Q: What surface of the target, a NUDIX domain-containing protein, does this nanobody cover? Here are the sequences, each numbered sequentially rather than by an antibody scheme.

Target: MNKEVRVGVAAVILREGRILLGERIGSHGANTWATPGGHLELGESIEECAERETLEETGLTVDSFKKLAFTNDVFEKEGKHYVTLFVVASCLTGEPQVTEPNKCKQWQWFELDKLPEPLFLPLTNLLKESVDFGAIA

Starting nanobody: EVQLVESGGGLVQAGGSLRLSCAASGSITFGYTSRWYRQAPGKQRELVASIFRTGDIFYVDSVKGRFTISRDNAENTLYLQMNSLKPEDTAVYYCWDRDQYDPNRGYWGQGTQVTVSS

The predicted pose of the binder on its target:
């Protein structure tokens, strides 16, 4: 078992009522759909983390940050535990690139009422909290 | 009022080098996210490089290996070292810096012209 609880940041990137999700491979939650995201680093703000991870993983720059929610995510099989901080951001132009092909198979934009399955655990947990994506979009 | 001022642009032959500087006025520091953008005639402004608070750096593919972004907190200055310049690097170069208090505010410089001749 991992002896640490880690803090992750998930970037909920919205464009014209759609959310950007990628198909994970090669790590915990493989073959699920997730937002861009990663570990919060020492001294980094939540918004900076969302921006950095999105740029590194997709090549997109984002702005208009709003804090959305947090989830408590226990990956029992992998022995990992994250508190995941969700931040909404906007990306008006550009298309995502698969910059890390050993970690992500593809990026797609999905309508908020037609999300793909299966979803990465933190995103599933977020949806259980009655988040109204329509009010955010 | 917060201002960013770029300098170091000019005319250079292909294969040459230039070093751009971006000086910040007032209480601005380059300790957060800072970026260089460029805009060629008739094109959209595009990202060139980012440096994050973590020290992580991102370059677009077209400049990777040729350009180096850096900052000097003592001089309160952001830099872009541009080596092996090509005619397609011709553009107005802008620095951008994120506000240290408001994550939704950023500051643009006025731009400096870089022209690379064949």
């Amino acid at each position: 078992m991992n002896k640490e609880v880690r803090v992750g940041v998930a970037a909920v990137i919205l464009r014209e009522g759609r959310i950007l999700l990628g198909e994970r491979i090669g790590s915990h939650g493989a073959n699920t759909w997730a937002t861009p995201g990663g570990h919060l680093e020492l001294g980094e703000s939540i918004e900076e983390c969302a921006e950095r991870e999105t740029l590194e993983e997709t090549g997109l720059t984002v702005d208009s940050f709003k804090k959305l929610a947090f989830t408590n995510d226990v990956f029992e099989k992998e022995g990992k535990h994250y508190v995941t901080l969700f931040v909404v951001a906007s990306c008006l132009t550009g298309e995502p690139q698969v910059t890390e092909p050993n970690k992500c198979k593809q990026w797609q934009w999905f309508e908020l009422d037609k999300l793909p399955e299966p979803l990465f655990l933190p995103l599933t947990n977020l949806l259980k909290e009655s988040v109204d994506f329509g009010a955010i979009a | 009022e917060v201002q960013l001022v770029e300098s170091g642009g000019g005319l250079v032959q292909a294969g040459g080098s230039l070093r751009l500087s971006c000086a910040a006025s007032g209480s601005i520091t380059f300790g957060y996210t800072s970026r260089w953008y460029r805009q060629a005639p008739g094109k959209q402004r595009e990202l060139v490089a980012s440096i994050f608070r973590t020290g992580d750096i991102f370059y677009v593919d077209s400049v990777k290996g040729r350009f180096t972004i850096s900052r000097d907190n003592a001089e309160n200055t952001l830099y872009l070292q541009m080596n092996s310049l090509k005619p397609e690097d011709t553009a107005v170069y802008y620095c951008w810096d994120r506000d240290q208090y408001d994550p939704n505010r950023g500051y643009w410089g006025q731009g400096t012209q870089v022209t690379v001749s064949s």

A: It covers an acidic helical face, where target E47, E48 and E51 lie beside R52 and the hydrophobic L55, plus the flanking loops around E44 and F65. Every structure and outcome here is a computer prediction, with no laboratory measurement behind it.

Q: What do the binder mutations R53K in CDR2 and P103A in CDR3 do?

A: Predicted affinity is about the same, so the starting design stays. Lysine gives up arginine's salt bridge to target E48 and backbone hydrogen bond to G43, resting against G43 and E44. Alanine still touches target E47. Binder R98 gains a salt bridge to E48, perhaps compensating.

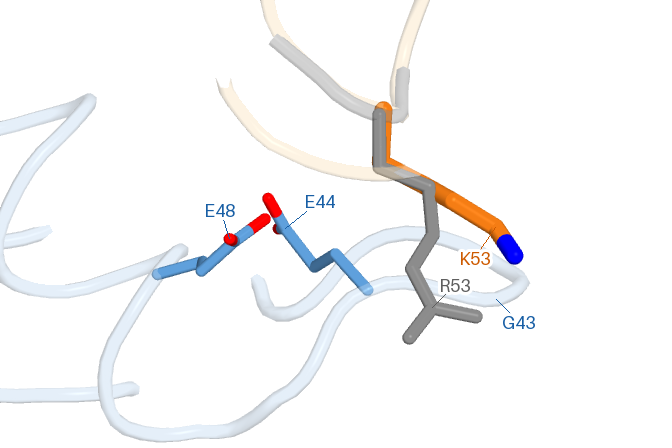
R53K is shown near target G43, E44 and E48, with the old side chain gray, the new one orange and target residues blue. The close-ups each come from a single predicted structure, whose polar contacts are dashed; some don't hold up in repeat predictions, and the text doesn't count them.

Q: How about T33S in CDR1 with F58Y in CDR2?

A: This mutant is predicted to bind more tightly and becomes the best design so far. Threonine only grazes target E48 and E51, whereas serine hydrogen-bonds to E51. Tyrosine keeps phenylalanine's contact with target L55. The new bond may help, but neither mutation is isolated.

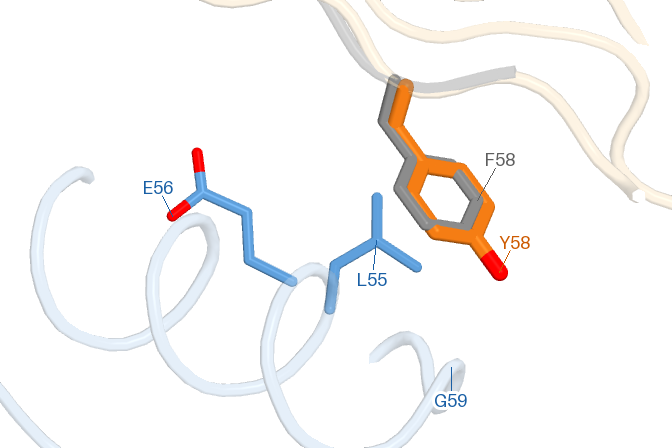
F58Y is shown with target L55, E56 and G59.

Q: And S33R with D56G in CDR2?

A: Predicted affinity falls sharply, and no reliable complex emerges. The mutations remove serine's hydrogen bond to target E51 and aspartate's salt bridge to target R52. Arginine may be too bulky here despite its favorable charge, though glycine could also loosen the loop.

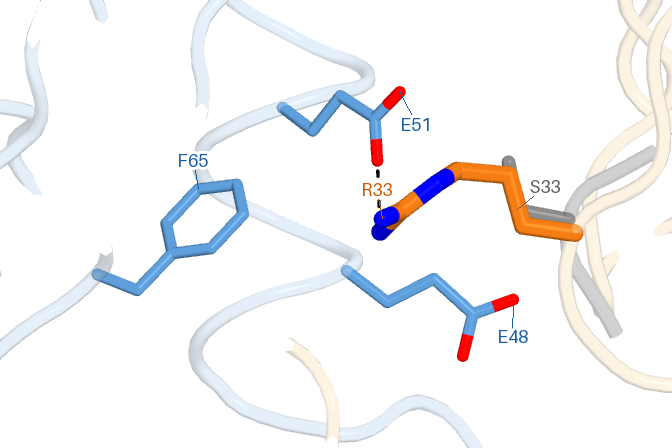
S33R is shown with target E48, E51 and F65.

Q: What about N104A in CDR3?

A: It is far less likely to bind, by the model, which cannot place it convincingly. Asparagine lies against target S64 and F65 and hydrogen-bonds to the F65 backbone. Alanine's methyl cannot make that bond, suggesting that the amide anchors CDR3.

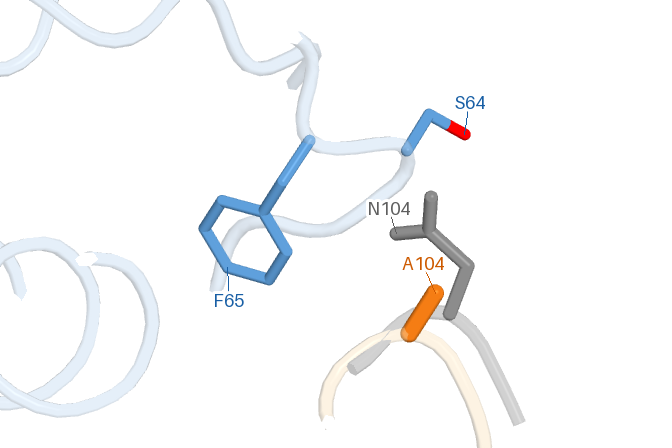
N104A is shown beside target S64 and F65.

Q: What happens with S50D and Y58H, both in CDR2?

A: The pair comes out behind in the prediction. Serine only brushes target L55, while aspartate brings negative charge close to target E51, a plausible source of repulsion. Histidine still meets L55, but binder L47 loses that contact, and binder S33 loses its bond to E51.

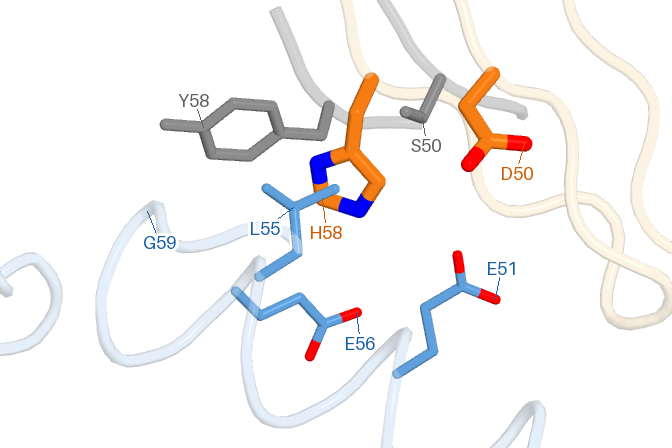
Y58H and S50D are shown with target E51, L55, E56 and G59.

Q: What does P103Y do?

A: Predicted binding is essentially unchanged. Proline touches target E47, while tyrosine also reaches E48, E51 and F65 and hydrogen-bonds to E51. The extra contact brings no clear benefit, so proline stays.

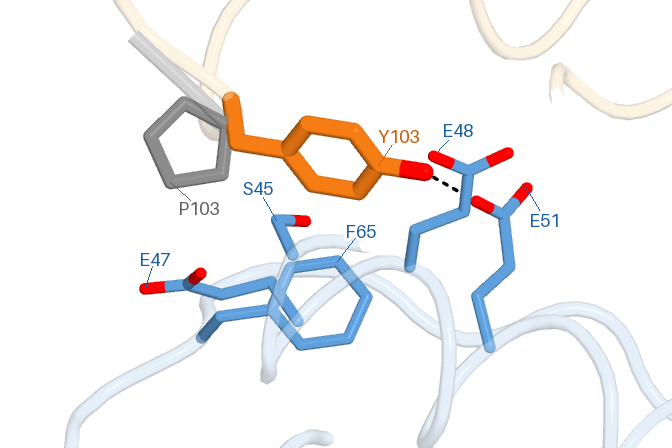
P103Y is shown with target S45, E47, E48, E51 and F65.

Q: And R53N with P103K?

A: The mutant comes out level in the prediction and is not kept. Asparagine trades the salt bridge with target E48 for hydrogen bonds to it, and lysine touches target E47 as proline does. Both positions seem tolerant.

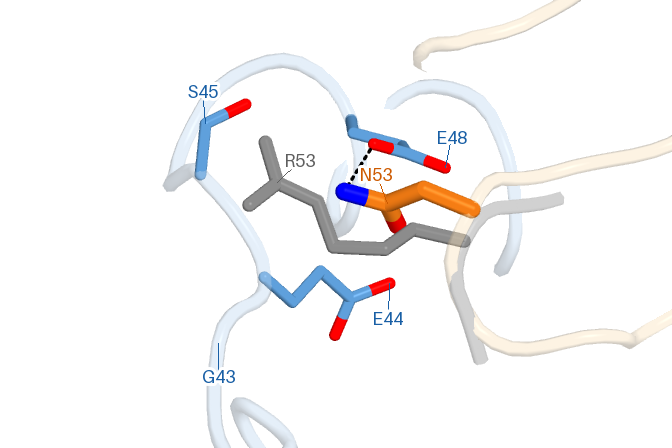
R53N is shown with target G43, E44, S45 and E48.

Q: How do T54I and D56S in CDR2 fare?

A: They give a predicted gain, and both carry forward. Like threonine, isoleucine lies against target E41, E44 and R52, whose carbon stems may suit its hydrophobic surface. Serine still touches R52, losing the salt bridge but also a like-charge encounter with target E56. Binder R35 and R98 gain salt bridges to target D63. The credit cannot be divided.

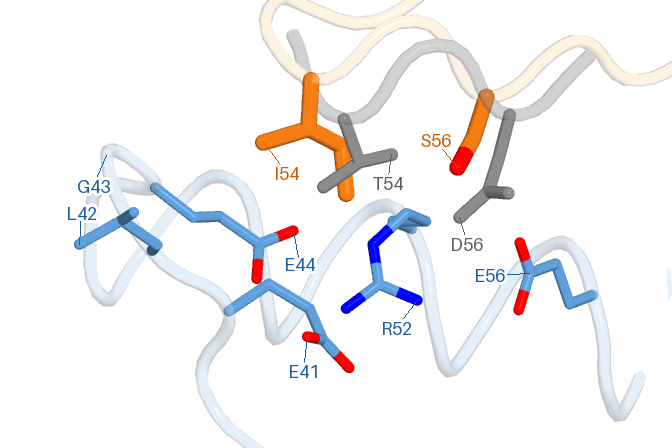
T54I and D56S are shown with target E41, L42, G43, E44, R52 and E56.

Q: What about D102N in CDR3?

A: Predicted affinity holds steady, and aspartate stays. Neither side chain makes lasting contact with the target, which may be why removing the charge matters little.

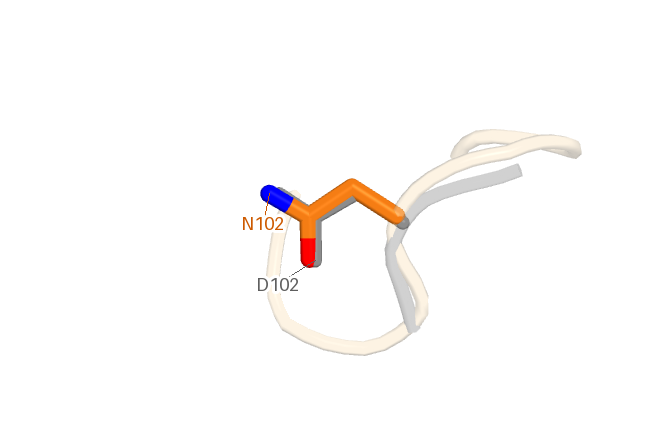
D102N is shown, with no target residue close enough to draw.

Q: And S33K with Y58M?

A: The predicted loss is large, with no dependable binding arrangement. Serine's bond to target E51 goes, as does the ring lying against target L55 and E56. As with arginine, a long side chain may not fit at binder position 33, though methionine could share the blame.

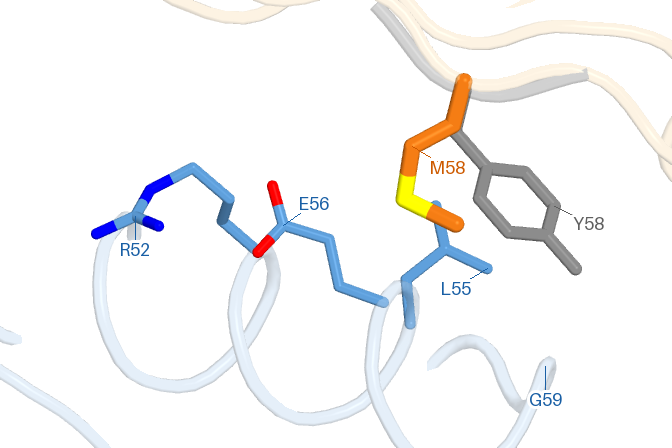
Y58M, laid onto the earlier design's pose, is shown with target R52, L55, E56 and G59.

Q: What does Y32G in CDR1 do?

A: Predicted affinity rises, making this the best design so far. Tyrosine and glycine both only skim target E48, so the contacts do not explain it. Glycine may let the loop settle more comfortably.

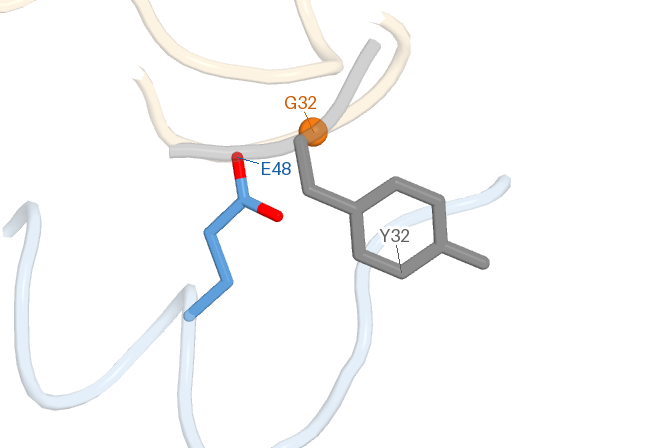
Y32G is shown near target E48.

Q: How about S56N with P103D?

A: This mutant is predicted to bind more weakly. Asparagine keeps serine's contact with target R52 and adds a hydrogen bond to E56. Aspartate still touches target E47 and bonds to S45, but puts negative charge beside E47 and E48, while binder F52 and R53 lose contacts with E48. Repulsion may outweigh the new bonds.

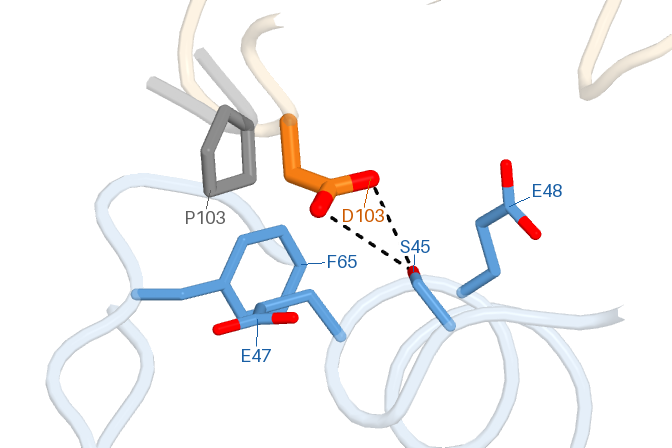
P103D is shown with target S45, E47, E48 and F65.

Q: What does D102N do now that the binder carries G32?

A: Again the prediction hardly moves, and the mutation is dropped. Neither residue engages the target consistently.

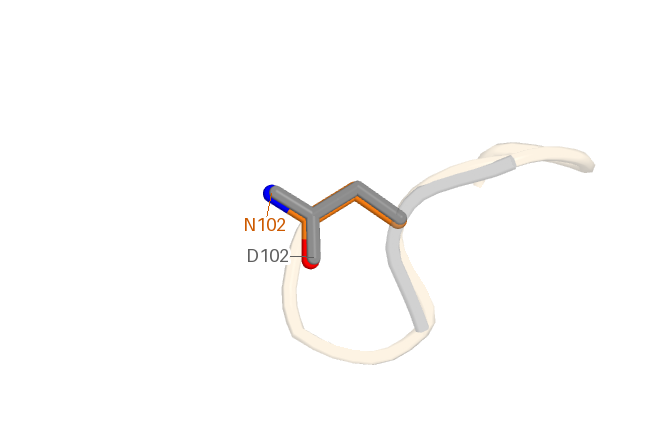
D102N is shown without any target residue in drawing range.

Q: What about G32Y and S50D together with R98K in CDR3?

A: They come out far behind in the prediction. Tyrosine presses against target E48, reversing a favorable mutation. Aspartate touches target L55 more than serine does, but again sits near E51's negative charge. Lysine keeps arginine's salt bridge to E51 while losing contact with target F65. Any of these could contribute.

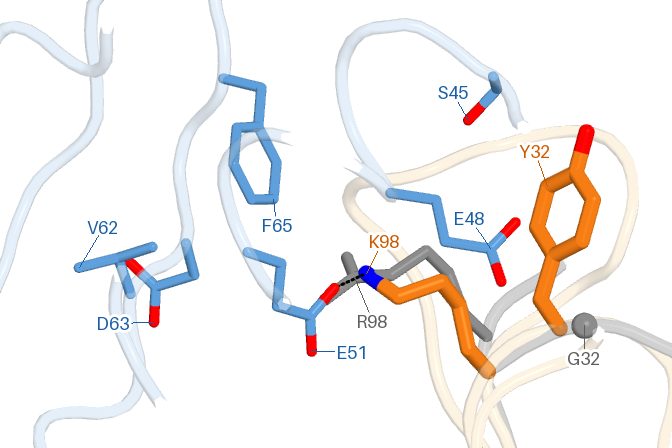
R98K and G32Y are shown with target S45, E48, E51, V62, D63 and F65.

Q: And F30L, I57T and G106H, one in each CDR?

A: The mutant is more likely to bind, by the model, and all three carry forward. None of these positions touches the target steadily, before or after, so the effect is probably indirect. Binder R98 gains a hydrogen bond to the target V62 backbone, R53 shifts its contact with target E48, and F52 and S56 lose contact with target E48 and R52, respectively.

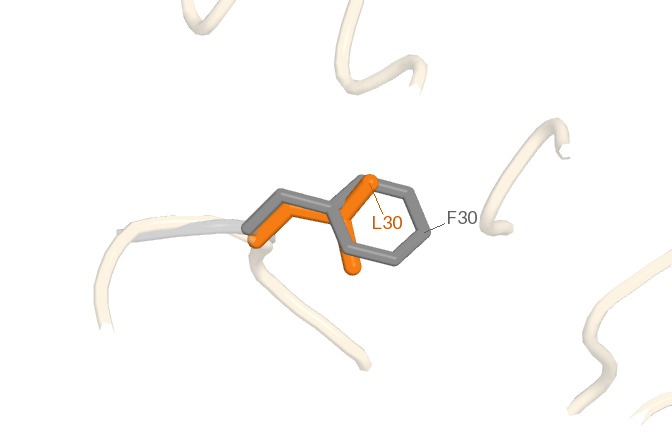
F30L is shown, with no target residue near enough to draw.

Q: How does G32I with I54T fare?

A: Predicted affinity falls. At binder position 32, isoleucine leans on target E48, which glycine only grazes. At 54, threonine keeps target E41 but loses E44 and R52. Bulk at the first site or reduced coverage at the second could be responsible.

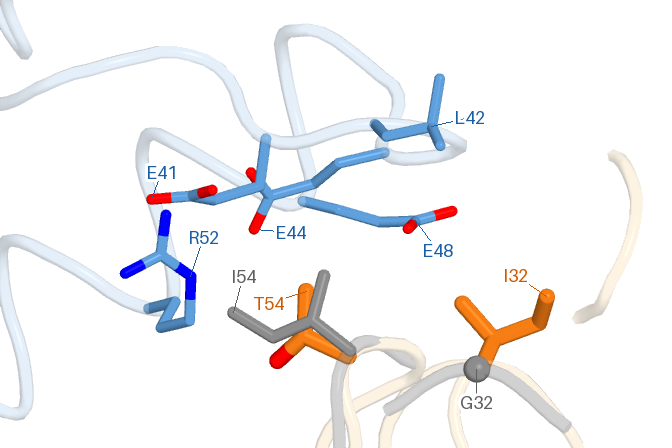
I54T and G32I are shown with target E41, L42, E44, E48 and R52.

Q: What about F52D in CDR2 with Y58A?

A: It is predicted to bind far more weakly, and no trustworthy complex forms. Phenylalanine covers target E51, R52 and L55, and tyrosine covers L55 and G59. Losing both rings probably strips the hydrophobic center, while aspartate could also repel E51.

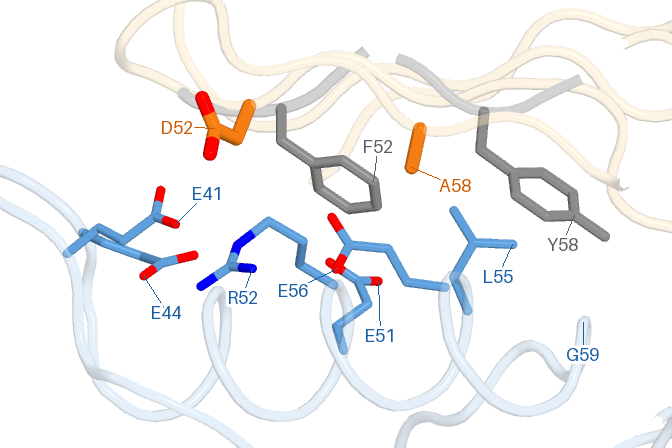
F52D and Y58A are shown with target E41, E44, E51, R52, L55, E56 and G59.

Q: Which design is best overall?

A: The one carrying F30L, Y32G, T33S, T54I, D56S, I57T, F58Y and G106H. It has a confidently modelled interface and is predicted to bind far more tightly than the start.

Its sequence is: EVQLVESGGGLVQAGGSLRLSCAASGSITLGGSSRWYRQAPGKQRELVASIFRIGSTYYVDSVKGRFTISRDNAENTLYLQMNSLKPEDTAVYYCWDRDQYDPNRHYWGQGTQVTVSS

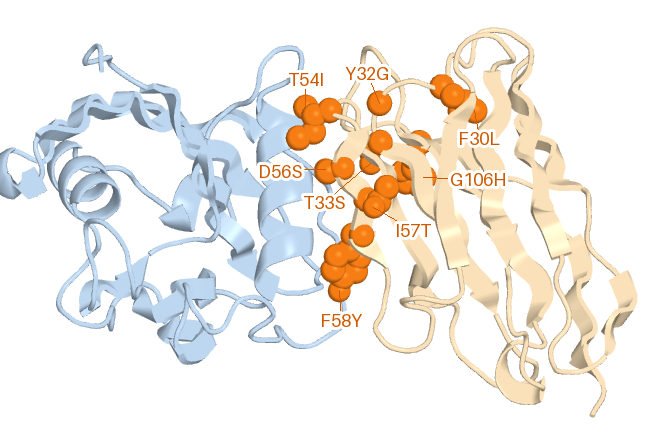
The final complex shows the target in pale blue, the binder in pale orange and side chains differing from the start as orange spheres.

Q: What does this target want from a binder?

A: The predictions favor surrounding target E51 with a small hydrogen-bonding S33 and positively charged R35 and R98, the last also reaching target D63. Target L55 suits a hydrophobic cover of binder L47 and aromatic F52 and Y58. Binder N104 supplies an amide for the target F65 backbone, and glycine is preferred at binder position 32. Hydrophobic I54 with neutral S56 is favored as a pair, while binder positions 53, 102 and 103 allow some variety.

The predictions disfavor alanine at binder position 104. From combined mutations, and so less certainly, they also argue against long side chains at 33, losing the rings at 52 and 58, and acidic residues at 50, 52 or 103, close to the target's glutamates.